# How a nanobody fits the sheet and basic rim of ribonuclease P protein

The surface this nanobody covers is a stretch of β-sheet with exposed valines, bordered by helices and loops rich in lysine and arginine. It belongs to the ribonuclease P protein component from a Clostridiales bacterium. All structures and binding effects here are predictions, not measurements, and may be mistaken.

Target sequence: MRWPFLSSNPFHQTLSGGKWLDKKHRLRKNRDFQYTYKKGRSLGHPLLVIVFRKTRRPETRVGFSINRKFGKAVERNRIKRQLRAITGSRIRQIKQGFDIIFVVRRKAKEASYQDLDIAVYHLLKRGRLLGGREE

Starting nanobody: DVQLVESGGGLVQPGGSLRLSCAASGFTFNQLESGWFRQAPGKEREFIGTIDGRTSEPWYAVSEKGRFTISRDNSKNTLYLQMNSLRPEDTAVYYCARLVFNGGGGAEEYWGQGTLVTVSS

Here is the predicted structure of the unmutated complex.
Amino acid sequence: MRWPFLSSNPFHQTLSGGKWLDKKHRLRKNRDFQYTYKKGRSLGHPLLVIVFRKTRRPETRVGFSINRKFGKAVERNRIKRQLRAITGSRIRQIKQGFDIIFVVRRKAKEASYQDLDIAVYHLLKRGRLLGGREE
Amino acid sequence: DVQLVESGGGLVQPGGSLRLSCAASGFTFNQLESGWFRQAPGKEREFIGTIDGRTSEPWYAVSEKGRFTISRDNSKNTLYLQMNSLRPEDTAVYYCARLVFNGGGGAEEYWGQGTLVTVSS
Repeated sequence: MRWPFLSSNPFHQTLSGGKWLDKKHRLRKNRDFQYTYKKGRSLGHPLLVIVFRKTRRPETRVGFSINRKFGKAVERNRIKRQLRAITGSRIRQIKQGFDIIFVVRRKAKEASYQDLDIAVYHLLKRGRLLGGREE
Repeated sequence: DVQLVESGGGLVQPGGSLRLSCAASGFTFNQLESGWFRQAPGKEREFIGTIDGRTSEPWYAVSEKGRFTISRDNSKNTLYLQMNSLRPEDTAVYYCARLVFNGGGGAEEYWGQGTLVTVSS
């Protein structure tokens, strides 16, 4: 069993391809978050909100917005780590060429990993973002 | 400085209709998702549905399909919940929530204080 962890080494690949969110699939810059908020579509769920837009880039990039009011730093890092694992394991199911932000609601603090995974799946499906190559 | 105010709640008989409003101040161009929630006495807050801030495309929780309609009026910065065929089980405090982004890099969720809907004979 390969339990996921967040690598602090920028040259280290994830534990397995497709189970962790590779760096090329991470949305990081504030400018890119702001542009996605301004130009994207949003869909709500009790645990998360997805905000997404089509880009000219070949890869889909995924970012996470976790308000400081969500909880202490350890709690915010835990949920971010869980969501990176979830989106990394699903990246091959996701249409490429999008910028995607998952905004974490307060209710997610009490959610299990499986609850978060189901929420991610439902939001991707509702946004018509499923359809990458899947074996 | 964002404020949300729900209105339109009250007492209604089973089978009746109400239209709730959620007026917002302090923003007009930074909206993302908005939604309606409710909380019945002794129960957890329940999600009703959501609407996209750009396209006004709504989505509803399965249990509320067909009876409730979410809409918005950008000129009045107001979100609406039309409730038809009301049942005693719809008795709850109804809340609106709006997701707003700012230049500081995040999205923030704002909640109103709620409006009470009572469905009773």

Numbering runs sequentially along each chain and follows no antibody scheme. Each mutant is built from, and compared with, the best design so far, called the incumbent.

## CDR3 and CDR1 over the sheet, CDR2 at the rim

The first mutant pairs G105W with A107Y in CDR3 and is computed to be strongly unfavorable. The glycine only grazes the target, whereas tryptophan lies against target R28, K29, N30 and F33. Tyrosine keeps the alanine's contact with target V103 and reaches S65 through N67. Meanwhile, hydrogen bonds from binder D52 to target S42 and binder N102 to target Q34 disappear, so the added bulk may shift the nanobody's seating.

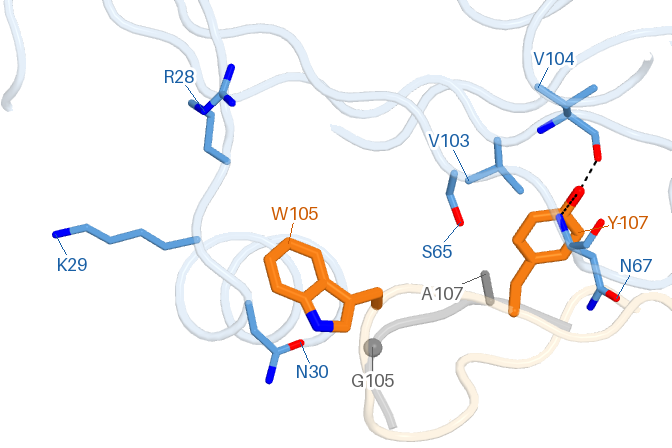
G105W and A107Y, with old side chains gray and new ones orange, near target R28, N30, S65, N67 and V103 in blue. Dashes in these pictures mark polar contacts in a single prediction; the discussion ignores those that don't recur across predictions.

E33R, in CDR1, is also computed to be strongly unfavorable. The glutamate rests on target G44 and V49 and forms a salt bridge with R105. With arginine, no reliable binding arrangement emerges, plausibly because a long, positive side chain now faces another arginine.

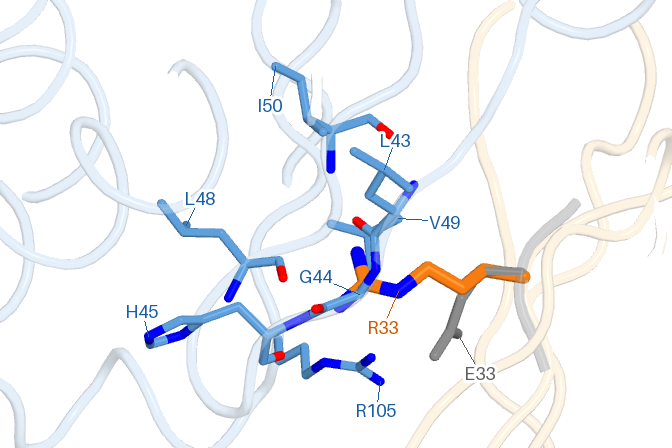
E33R laid onto the earlier design's pose, beside target G44, V49 and R105.

Together, W59D and A107M are computed to be unfavorable. In CDR2, aspartate replaces tryptophan's packing against target R126 with a salt bridge and touches L43. In CDR3, methionine adds contact with target Y37 and a backbone hydrogen bond to N67. The same hydrogen bonds to target S42 and Q34 are lost as in the first mutant, and neither mutation can be blamed alone.

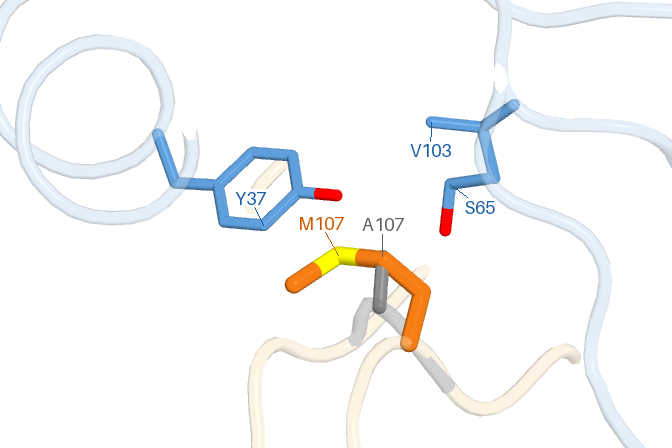
A107M with target Y37, S65 and V103.

W59Q is computed to be neutral. Glutamine still leans on target R126 and also reaches L43, suggesting that this position does not need an aromatic ring. Binder N102 again loses its bond to target Q34, so that loss alone is a poor explanation for the earlier setbacks.

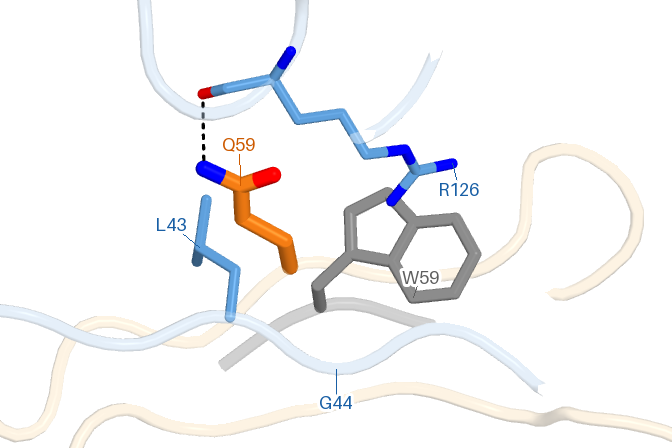
W59Q beside target L43, G44 and R126.

Back in CDR1, E33V is computed to be highly unfavorable. Valine retains contact with target V49 but gives up the salt bridge to R105, the packing on G44 and a backbone hydrogen bond to S42. In this design, hydrophobic contact apparently cannot make up for those interactions.

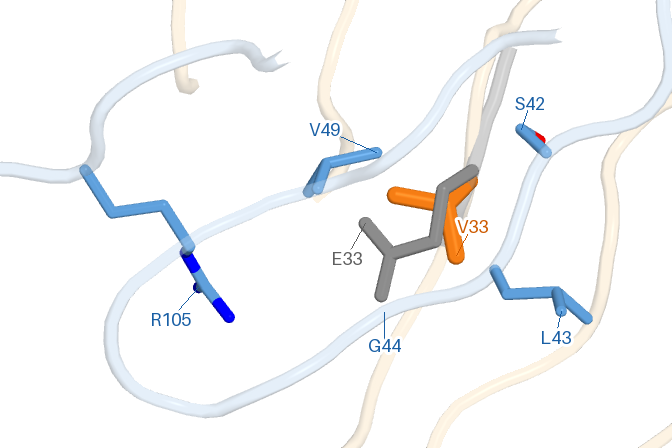
E33V among target S42, G44, V49 and R105.

## CDR2 along the target strand

The CDR2 combination of T55W and E57W is computed to be unfavorable. Threonine originally touches target R41, and glutamate forms a salt bridge with it. Both tryptophans lie against that arginine, with W57 also reaching target L43, but the rings seem a poor trade for the charge pair.

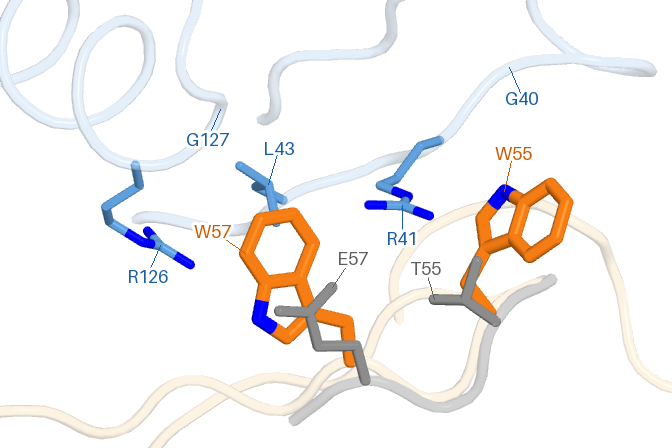
T55W and E57W near target R41, L43 and R126.

For D52Y, the computed effect is strongly unfavorable. Aspartate sits against target R41 and S42, hydrogen bonding to both the backbone and side chain of the serine. The tyrosine mutant cannot be placed with confidence, probably because a large ring suits this close polar fit badly.

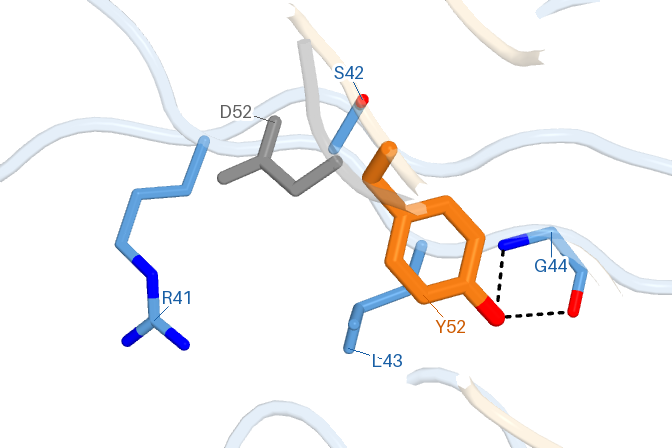
D52Y alongside target R41, S42, L43 and G44.

Combining D52P with R54G is likewise computed to be very unfavorable, and its binding arrangement is uncertain. Binder R54 normally lies against target K39 and hydrogen bonds to the backbone of K39 and G40. Proline and glycine lack the polar side chains they replace, and either could also reshape the loop.

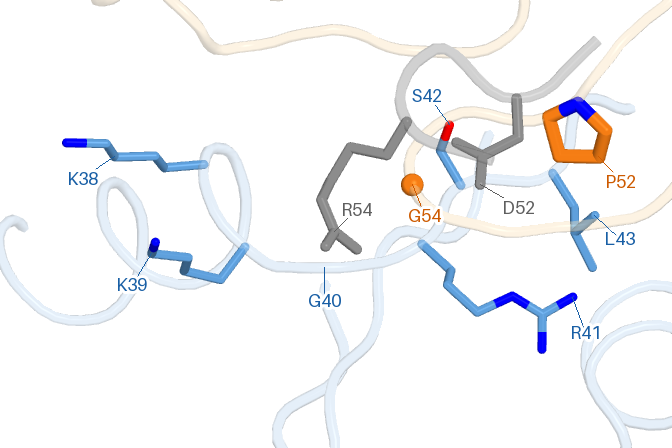
D52P and R54G with target K39, G40, R41 and S42.

W59Y with G106V makes no appreciable computed difference. Tyrosine takes over tryptophan's contact with target R126. In CDR3, valine meets target N67, where glycine only brushes Y37 and S65, but the added contact brings no net gain.

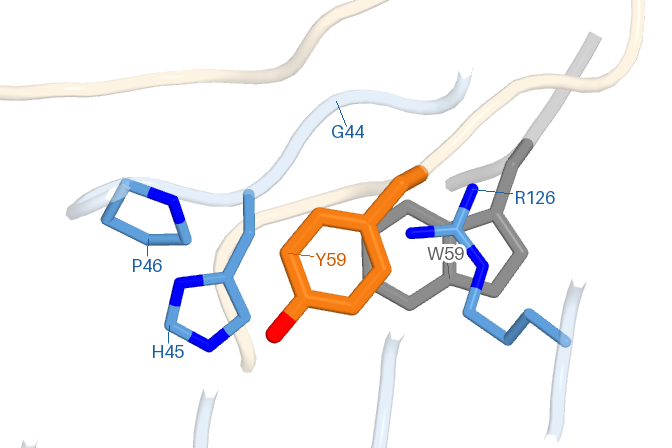
W59Y near target H45, P46 and R126.

R54Y is computed to be strongly unfavorable, leaving no dependable model of the complex. Tyrosine presumably cannot reproduce arginine's hydrogen bonds to the backbone of target K39 and G40. Even on a basic target, a positive side chain can be useful when it has backbone oxygens to bond with. The starting design remains the incumbent.

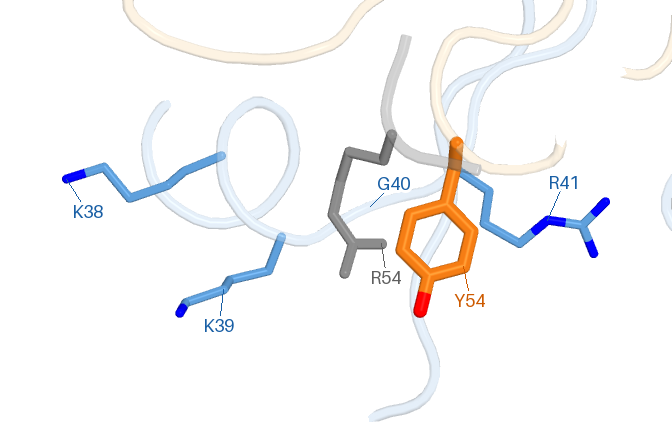
R54Y beside target K38, K39, G40 and R41.

## The valine patch and target R105

L99V, in CDR3, is computed to be favorable and is carried forward in the new incumbent. Leucine presses on target V49 and V103, while the shorter valine hardly reaches them. Binder E109, however, gains a hydrogen bond to the backbone of target R106. Removing bulk may let the neighboring part of the loop settle more comfortably.

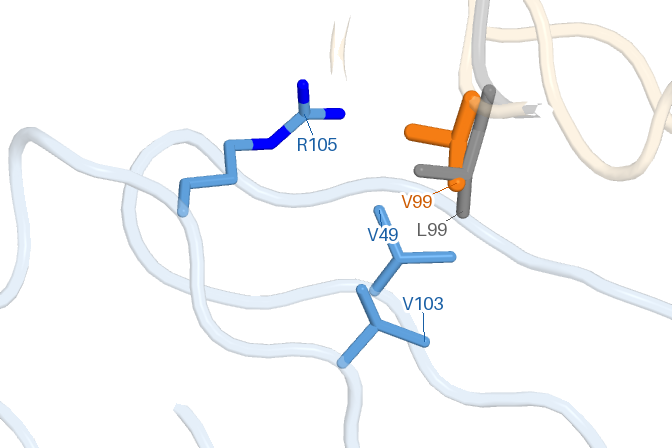
L99V facing target V49, V103 and R105.

Repeated on this background, E33V is computed to be neutral. The salt bridge to target R105 goes again, but valine now touches S42 and L43 as well as V49, and binder V99 settles against target V49. In this incumbent, E33 already lacks its backbone bond to target S42, so there may be less to lose and more packing to compensate. The glutamate stays, though its value evidently depends on context.

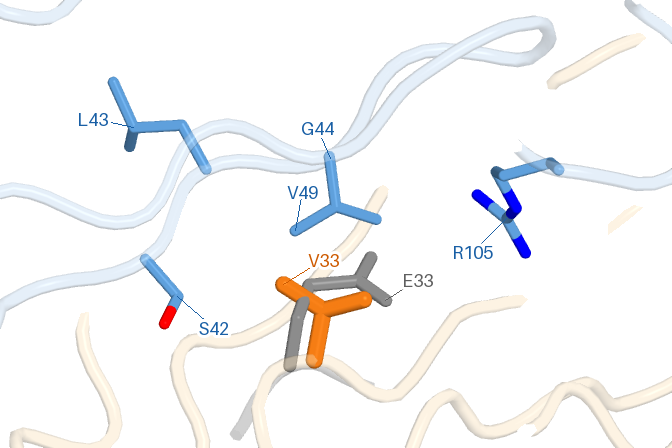
E33V with target S42, L43, V49 and R105.

A107P plus E109D is computed to be strongly unfavorable. Proline touches target Y37 and V103 but loses alanine's backbone hydrogen bond to S65, consistent with its lack of an amide hydrogen. The shorter aspartate still contacts target R105, yet forms neither the salt bridge nor the bond to the R106 backbone. Either mutation could account for the decline.

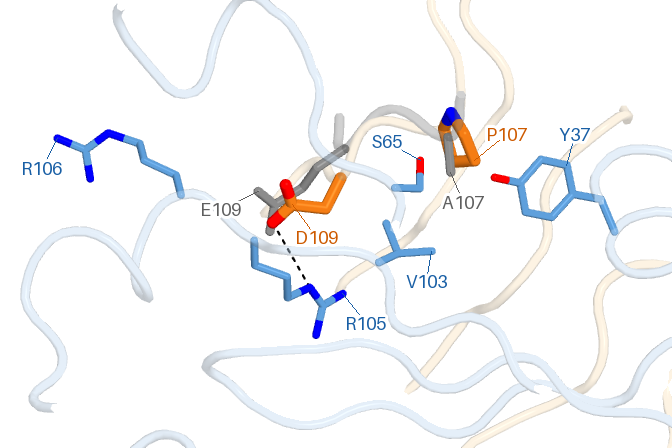
A107P and E109D near target Y37, S65, V103, R105 and R106.

The mutant carrying G103S and A107V is computed to be favorable and becomes the incumbent. Serine gives up glycine's backbone hydrogen bond to target N30 and makes little contact. Valine extends alanine's packing on target V103 to Y37 and S65, and its backbone bonds to N67 in place of S65. A snugger fit at binder position 107 is a reasonable explanation, although the two mutations are not tested separately.

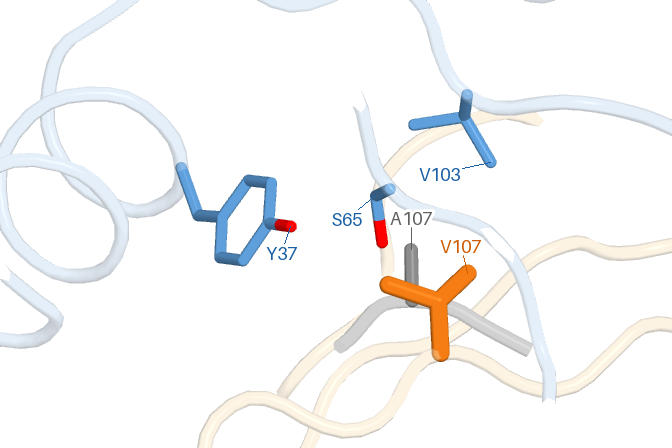
A107V among target Y37, S65 and V103.

## The target helix, the adjoining strand and CDR1

F101Y, in CDR3, is computed to leave binding essentially unchanged. Phenylalanine lies against target Y37 and K38 on the helix, while tyrosine keeps only the Y37 contact. Its hydroxyl finds no evident partner, and the incumbent keeps phenylalanine.

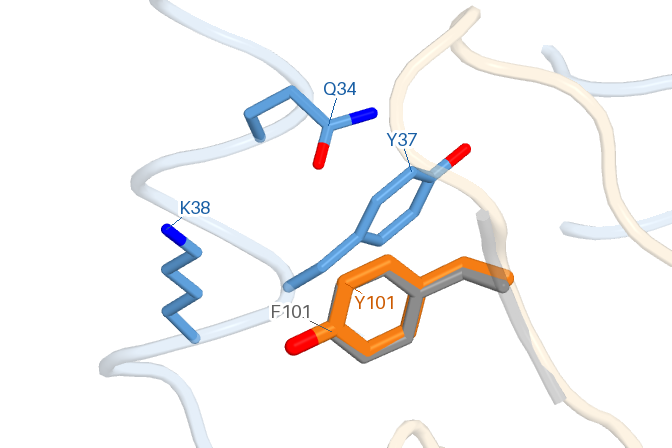
F101Y beside target Q34, Y37 and K38.

In CDR2, D52E is computed to be unfavorable. Glutamate preserves the charge and the hydrogen bond to the target S42 backbone, but no longer rests on R41. Binder T50 and R54 also lose their bonds to the backbone of target G44 and K39, respectively. The extra methylene may push CDR2 out of alignment with the strand.

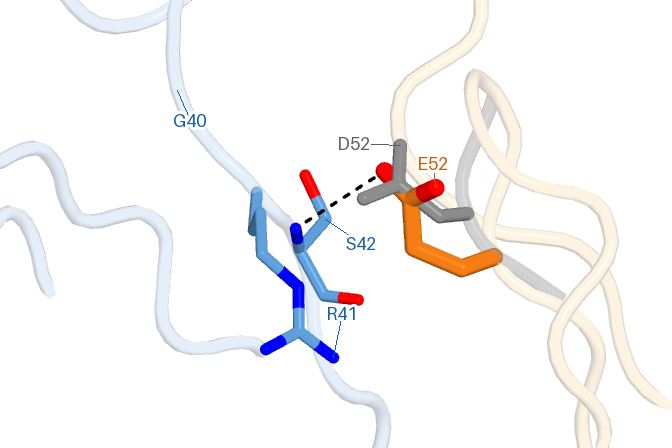
D52E with target G40, R41 and S42.

When D52E and F101Y are made together, the computed result is again unfavorable. Tyrosine now touches both target Y37 and K38, as phenylalanine does. Glutamate still misses target R41, however, and binder T50 again loses its bond to target G44. The single mutants point to D52E as the likely cause.

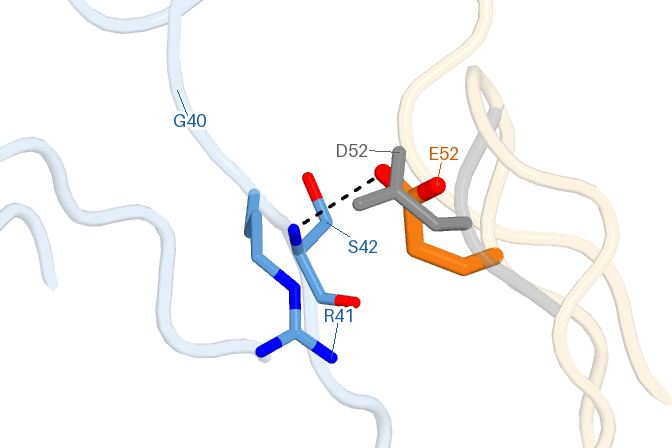
D52E in the double mutant, near target G40, R41 and S42.

F29S, in CDR1, is computed to be neutral and is not kept. Neither side chain makes lasting contact with the target. A salt bridge between binder E108 and target K69 disappears without apparent cost, a change the local contacts do not explain.

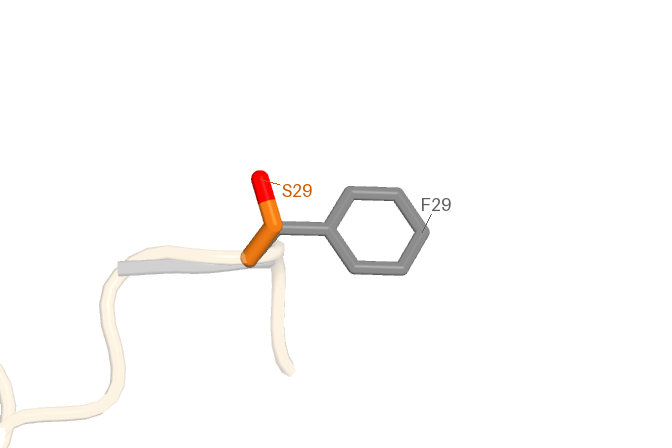
F29S, with no target residue close enough to be drawn.

## What this surface wants from a binder

The best design overall carries L99V, G103S and A107V. Its binding is computed to be far more favorable than that of the starting nanobody, and its interface is modelled with confidence.

Final nanobody: DVQLVESGGGLVQPGGSLRLSCAASGFTFNQLESGWFRQAPGKEREFIGTIDGRTSEPWYAVSEKGRFTISRDNSKNTLYLQMNSLRPEDTAVYYCARVVFNSGGGVEEYWGQGTLVTVSS

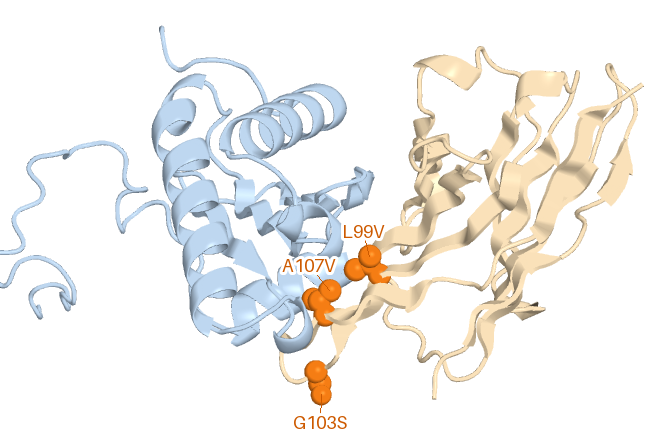
The whole final complex, with the target pale blue, the binder pale orange and side chains that differ from the start as orange spheres.

The predictions favor a precise polar fit between CDR2 and the target backbone from K39 to G44, with a short aspartate at binder position 52 and arginine at 54. They also favor acidic partners for target R105. Binder E109 has the reach to form that salt bridge, while E33 can give way to valine once L99V is present.

Over the target's valines and Y37, the preferred binder side chains are modest and hydrophobic: valine at 99 and, alongside S103, valine at 107. Binder position 101 accepts phenylalanine or tyrosine, 59 tolerates glutamine or tyrosine, and 29 tolerates serine.

The modelled results argue against arginine at binder position 33, longer side chains at 52 and tyrosine at 54. They also disfavor proline at 107 combined with aspartate at 109, and pairs of large aromatics at 55 and 57 or at 105 and 107. On this surface, extra contact is predicted to count for less than a fit that preserves the surrounding polar interactions.